A cysteine, the second of the closely spaced pair typical of thioredoxins, lay at one edge of a site made of strands, helices and short loops. The target was a thioredoxin family protein from the Bacillus cereus group, possibly a single domain of it, and the binder was a nanobody. All structures and outcomes here were computed, and none was tested in the laboratory.

Target sequence: MIQIIDFYRDGCEPCNKLSVELDKVKEAYGDKVVIDKINAETHPDIAAAHGIMGVPVIKMYVGEEVVYQGKGYHPYELLEAKIEENL

Starting nanobody, numbered sequentially along the chain: QVQLQESGGGLVQPGGSLRLSCAASGSIISSYIVGWYRQDPGKGRELVALIQTGGVTIYAGSVKGRFTISRDNAKNTVYLEMSSLKPEDTAVYYCNAQNLFNVSGSEEFWGQGTQVTVSS

The two are predicted to dock like this:
């Protein structure tokens, strides 16, 4: 099971586009993926604890290990490739 | 909709241990991001530990290696195991739950807090 954490803010177009791609990931992978979406602007303490300095950022975990962290927009196919590497 | 009740605080000597509990009612706690925050008088609340819905945990640097957050879904409860306690850990500890569903109206819930005092 892969956990994805998506850091965003309101009014962020690339964040909105990434969120749409992550919705596709959830539909495709079901219970194999858990996605938490965190507003880094309204929860700056959570963002800081994760080491997040800007948005959008995704972090992918297997257990407690970060297996991927990426900044900016990600198309579904890139997300799929990262997920498949770690299933 | 979720109600949070903290317990397990108290007075402890340096080097001691405590287990805080955050019992949830009204909703399933695993549907929330749950965190422990602490606050000294006259200061803001600082994040201590967080558990994501999928179970990933994160810790403030000052407590890493000494504190452990965990979740027991059967008891609908989140715990903070605190060890090697220091006077600097003295604070009111609050449980916080945040809704992860992308619905309008972000939902954030706080418990009433439990006092932890580390003193000789």

The first trial made the substitution G54→V in the binder's CDR2. The starting design had no reliable pose, so no contacts could be assigned to the glycine. By the model, the variant was less likely to bind, and it was discarded. Its pose was also uncertain, leaving no contacts to explain the loss.

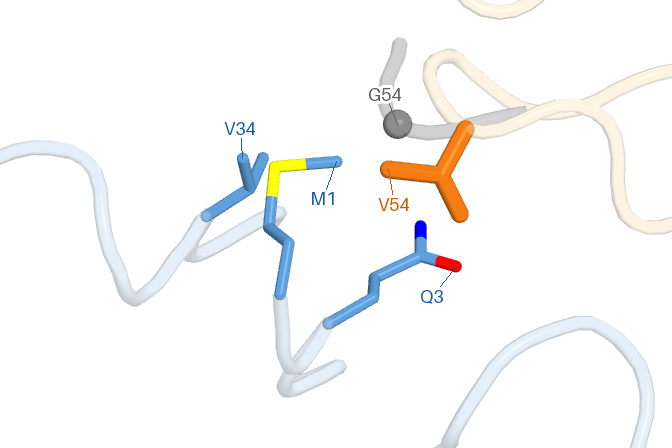
G54→V near target M1, Q3 and V34, with the old side chain in gray, the new one in orange and target residues in blue. The close-ups each come from a single predicted structure, whose polar contacts are dashed; some don't hold up in repeat predictions, and the text doesn't count them.

I58→V shortened another CDR2 residue with no assignable contacts. This was predicted to stabilize the complex greatly, and the variant became the working design. A defined pose emerged, with the valine resting against the target's helical residues A49 and H50. Valine is isoleucine less one carbon, so this patch probably had room only for a compact side chain.

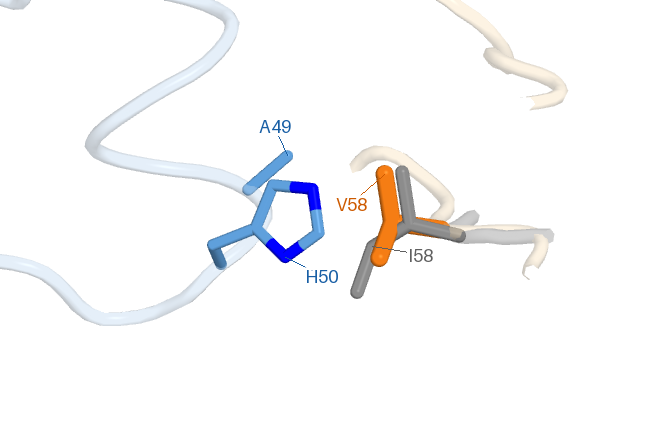
I58→V beside target A49 and H50.

Next came Q98→Y + F101→I + S104→R in CDR3. The glutamine had hydrogen-bonded to target H43, while the other two had no lasting contact. The model made the variant more likely to bind, and all three substitutions were carried forward. Y98 lay against target I38 and H43 and hydrogen-bonded to the backbone of N39, whereas I101 and R104 made no stable contact. Binder L100 also gained packing on target K37, and binder E108 a hydrogen bond to H43. Tyrosine's broad ring and polar tip plausibly suited this mixed surface, but the trial could not apportion credit.

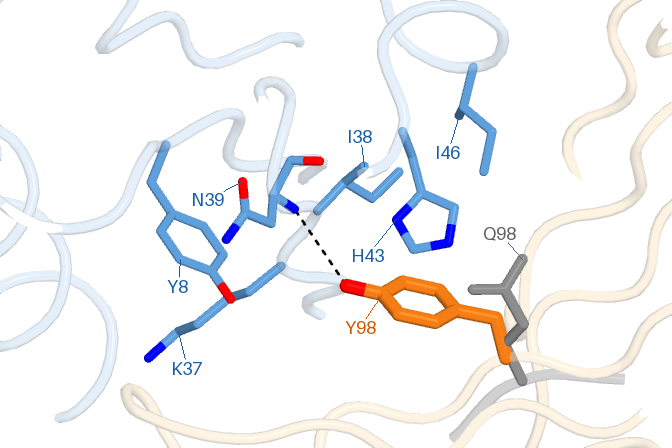
Q98→Y among target Y8, K37, I38, N39, H43 and I46.

T57→K replaced a CDR2 threonine that formed a backbone hydrogen bond with target E64. Predicted stability was essentially unchanged, and threonine stayed. The lysine only grazed E64, so its positive charge apparently gained little from the nearby acid.

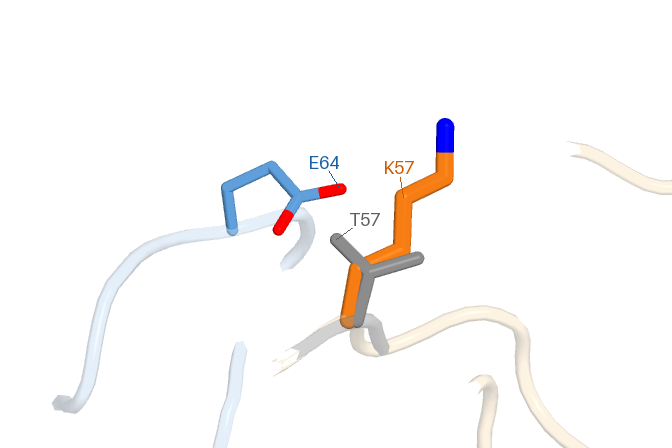
T57→K beside target E64.

V58→S put a small polar residue where valine had packed against target A49 and H50. The variant was far less likely to bind, by the model, and was dropped. Serine scarcely reached either residue. Together with the isoleucine result, this suggested that the position needed nonpolar bulk within narrow limits.

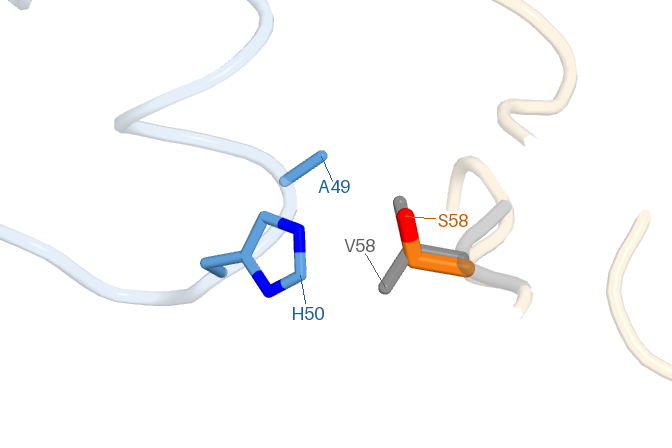
V58→S beside target A49 and H50.

T57→G removed the side chain from the residue that bonded to target E64 through the backbone. The prediction was a severe destabilization, so threonine was retained. No reliable pose remained to inspect. Since lysine had been tolerated, glycine's flexibility, rather than the loss of threonine's hydroxyl, may have unsettled this stretch of the binder.

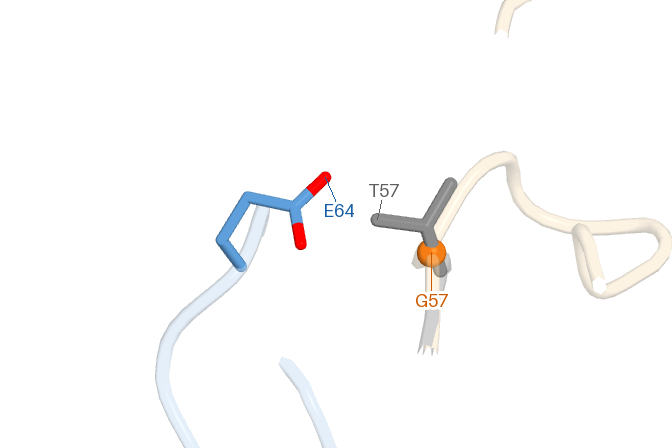
T57→G near target E64.

In CDR3, L100→A trimmed the leucine that had leaned on target K37. This was predicted to stabilize the complex, and the variant became the working design. A100 formed a backbone-to-backbone hydrogen bond with K37, and binder N102 formed another with target I35. N102 also packed on target K26, and binder I101 on target V34. Removing bulk probably let the loop approach the target strand closely enough to pair with it, as neighboring strands do in a β-sheet.

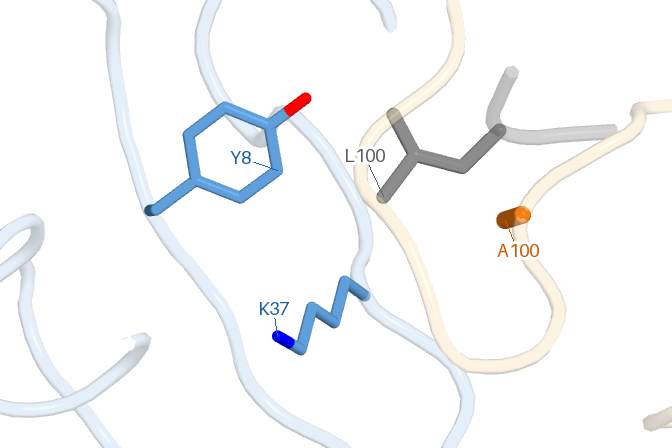
L100→A near target Y8 and K37.

V56→S + N102→G + R104→D altered both CDR2 and CDR3. V56 had packed on target Q3 and Y61, with a backbone hydrogen bond to Q3. N102 had touched target K26 and made backbone bonds with I35 and K37. R104 by now lay against target Y8 and K37 and hydrogen-bonded to N16 and the backbone of C15.

The model judged this variant much less likely to bind, and it was rejected. S56 kept the backbone bond and the Y61 contact, trading packing on Q3 for another hydrogen bond. G102 merely brushed target Y8, and D104 had no lasting partner. Binder G54 lost its bond to Q3, and binder I101 its contact with V34. Loss of the CDR3 contacts was a plausible cause, although no substitution was tested alone.

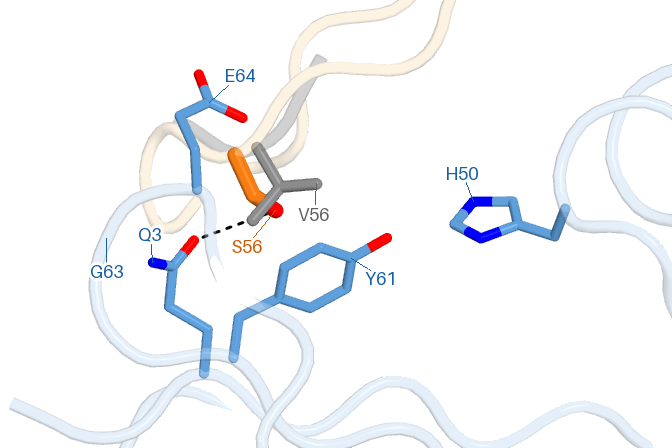
V56→S among target Q3, H50, Y61, G63 and E64.

N102→D gave a negative charge to the residue that packed on target K26 and made backbone bonds with I35 and K37. By the model, binding was about as likely as before, and asparagine remained. Aspartate preserved those contacts and added a salt bridge to K26, while binder I101 lost its packing on V34. Exposed salt bridges often yield little, because both charges must give up contact with water.

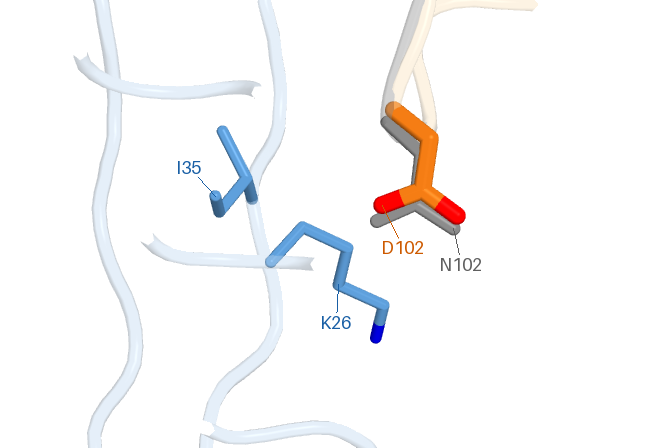
N102→D beside target K26 and I35.

I101→V shortened the CDR3 residue resting on target V34. Predicted stability hardly moved, and the working design stood. Valine only skimmed target V34, D36 and I35, suggesting that the isoleucine's packing contributed little.

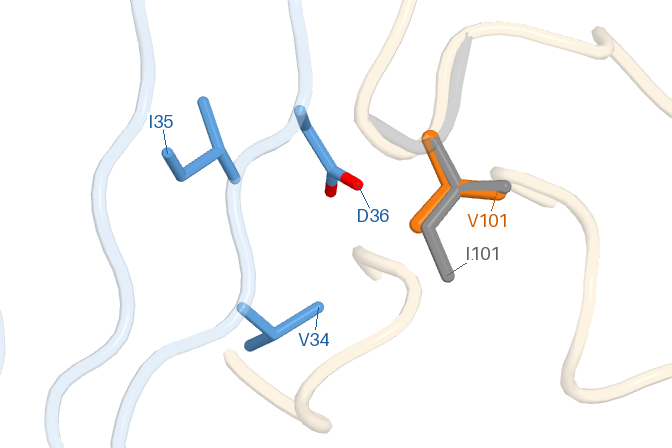
I101→V near target V34, I35 and D36.

I33→Y + L50→G + T57→R spanned CDR1 and CDR2. Binder I33 had packed on target D36 and I38, binder L50 had packed on target I46, and T57 now only grazed target E64. The set was predicted to destabilize the complex strongly and was not kept. Y33 contacted target I38 and I46 and hydrogen-bonded to H50, while R57 made a salt bridge and a backbone bond with E64. G50 had no lasting contact. Binder Q52 lost its hydrogen bond to target H50, and packing by binder I101 and E108 disappeared. The new polar contacts may have failed to repay disrupted nonpolar packing, but individual effects could not be separated.

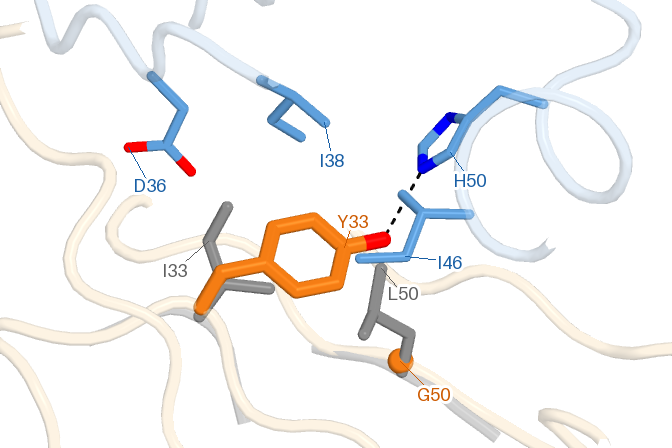
I33→Y and L50→G near target D36, I38, I46 and H50.

In L50→N + T57→N + E108→Q, the leucine had packed on target I46, the threonine had skimmed E64, and the CDR3 glutamate had both packed on and hydrogen-bonded to H43. This variant was less likely to bind, by the model, and was set aside. N50 still touched I46, but N57 had no stable partner and Q108 hardly reached H43. A polar amide against isoleucine or the lost histidine bond could each have contributed.

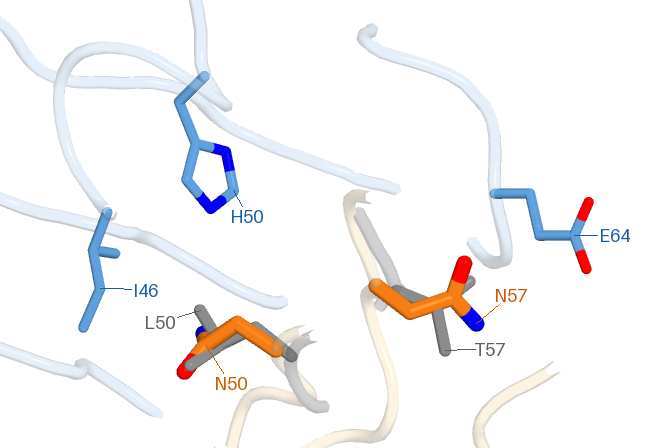
L50→N and T57→N near target I46, H50 and E64.

E108→D shortened the acid that packed on and hydrogen-bonded to target H43. The predicted effect was neutral, so glutamate stayed. Aspartate kept both interactions, suggesting that the carboxylate mattered more than its reach.

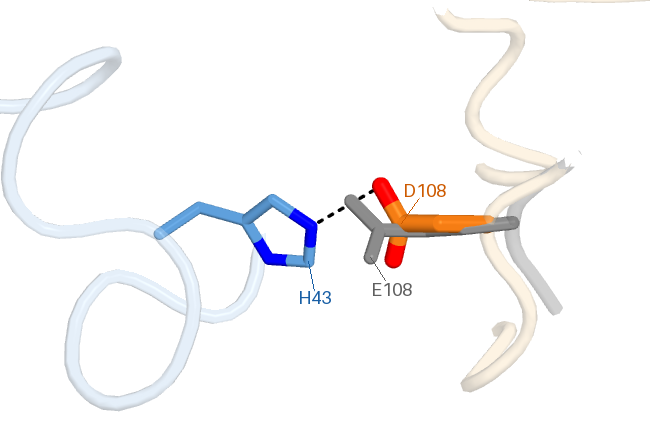
E108→D beside target H43.

G55→K placed a long side chain on a CDR2 glycine with a backbone hydrogen bond to target Q3. Destabilization was predicted, and glycine was retained. The lysine only brushed target Q3 and E64. Binder V56 lost its own bond to Q3 and binder I101 left V34, where binder T53 now packed. Glycine can adopt backbone angles that strain other residues, and the turn probably needed these to engage Q3.

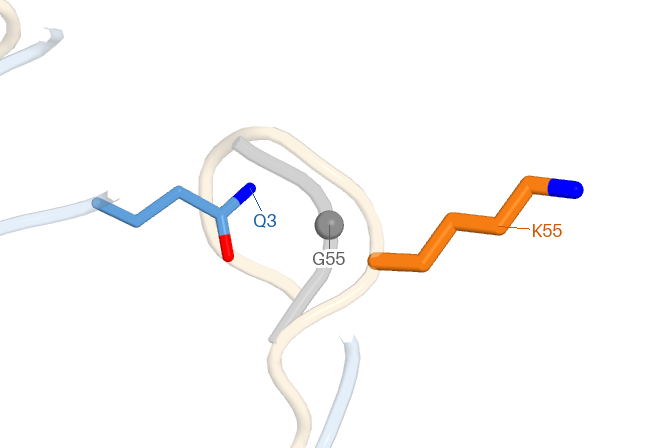
G55→K beside target Q3.

Y98→S removed the ring that lay across target I38, H43 and I46 and the hydroxyl that reached the backbone of N39. The model found binding less likely, so tyrosine stayed. Serine made no lasting contact, and binder E108 no longer packed on H43. This isolated the tyrosine's value, which probably came from covering a surface that a short side chain could not reach.

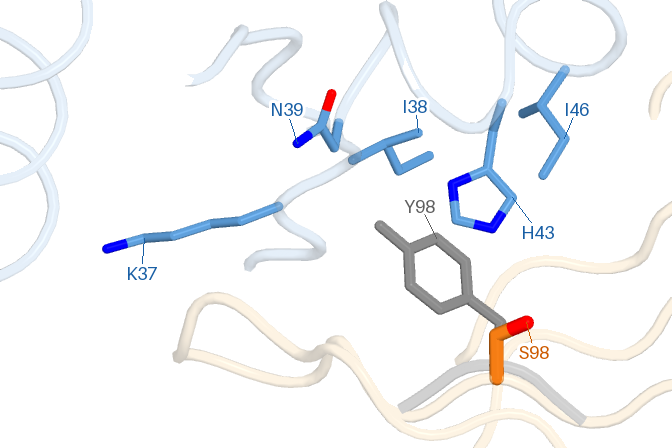
Y98→S among target K37, I38, N39, H43 and I46.

N102→E offered a longer acid in place of the asparagine that touched target K26 and bonded with I35 and K37. Predicted stability stayed level, and the substitution was not adopted. Glutamate formed a salt bridge with K26 and kept the backbone pairing with I35, adding a further bond there while the one to K37 was lost. As with aspartate, charge pairing seemed to bring no net benefit.

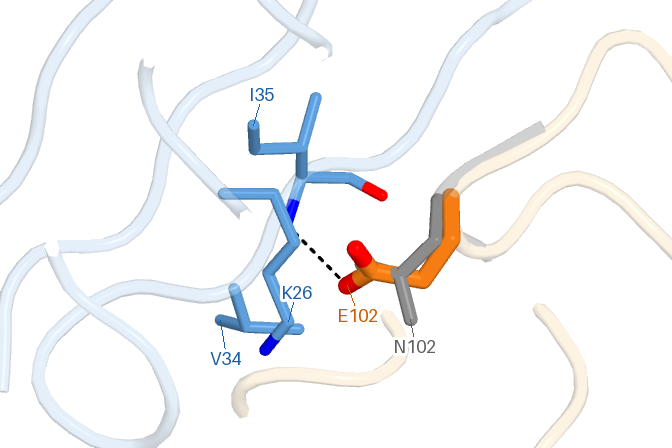
N102→E near target K26, V34 and I35.

The best design therefore carried I58→V + Q98→Y + L100→A + F101→I + S104→R. By the model, it was far more likely to bind than the starting nanobody, and its interface was confidently placed.

Final nanobody: QVQLQESGGGLVQPGGSLRLSCAASGSIISSYIVGWYRQDPGKGRELVALIQTGGVTVYAGSVKGRFTISRDNAKNTVYLEMSSLKPEDTAVYYCNAYNAINVRGSEEFWGQGTQVTVSS

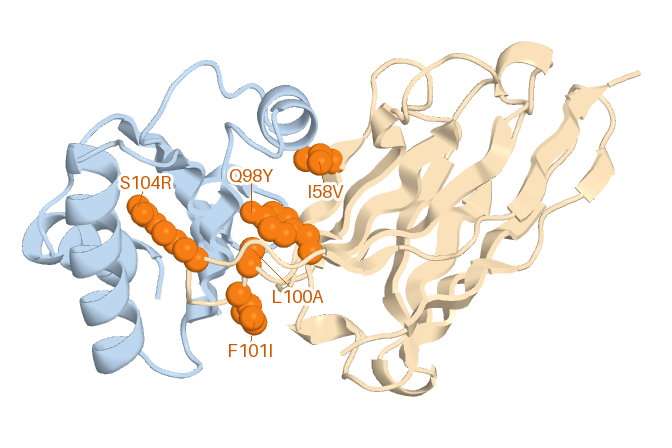
The final complex, with the target in pale blue, the binder in pale orange and side chains that differ from the start as orange spheres.

Against this target, the predictions favored close-fitting side chains and backbone hydrogen bonds. Binder position 58 needed a compact nonpolar residue against target A49 and H50, with valine preferred to isoleucine or serine. Position 98 favored tyrosine over target I38, H43 and I46, and position 100 a small residue that allowed CDR3 to pair with the strand at I35 and K37. Glycine was preferred at binder positions 54 and 55, beside target Q3.

Support was less direct for binder I33 and L50 on the target's isoleucines, R104 near Y8 and N16, and an acid at position 108 facing H43. Positions 101 and 102 tolerated conservative substitutions. The predictions argued against glycine at 57, bulk at 54, 55 or 100, and serine at 58 or 98, and they showed no gain from added salt bridges to target K26.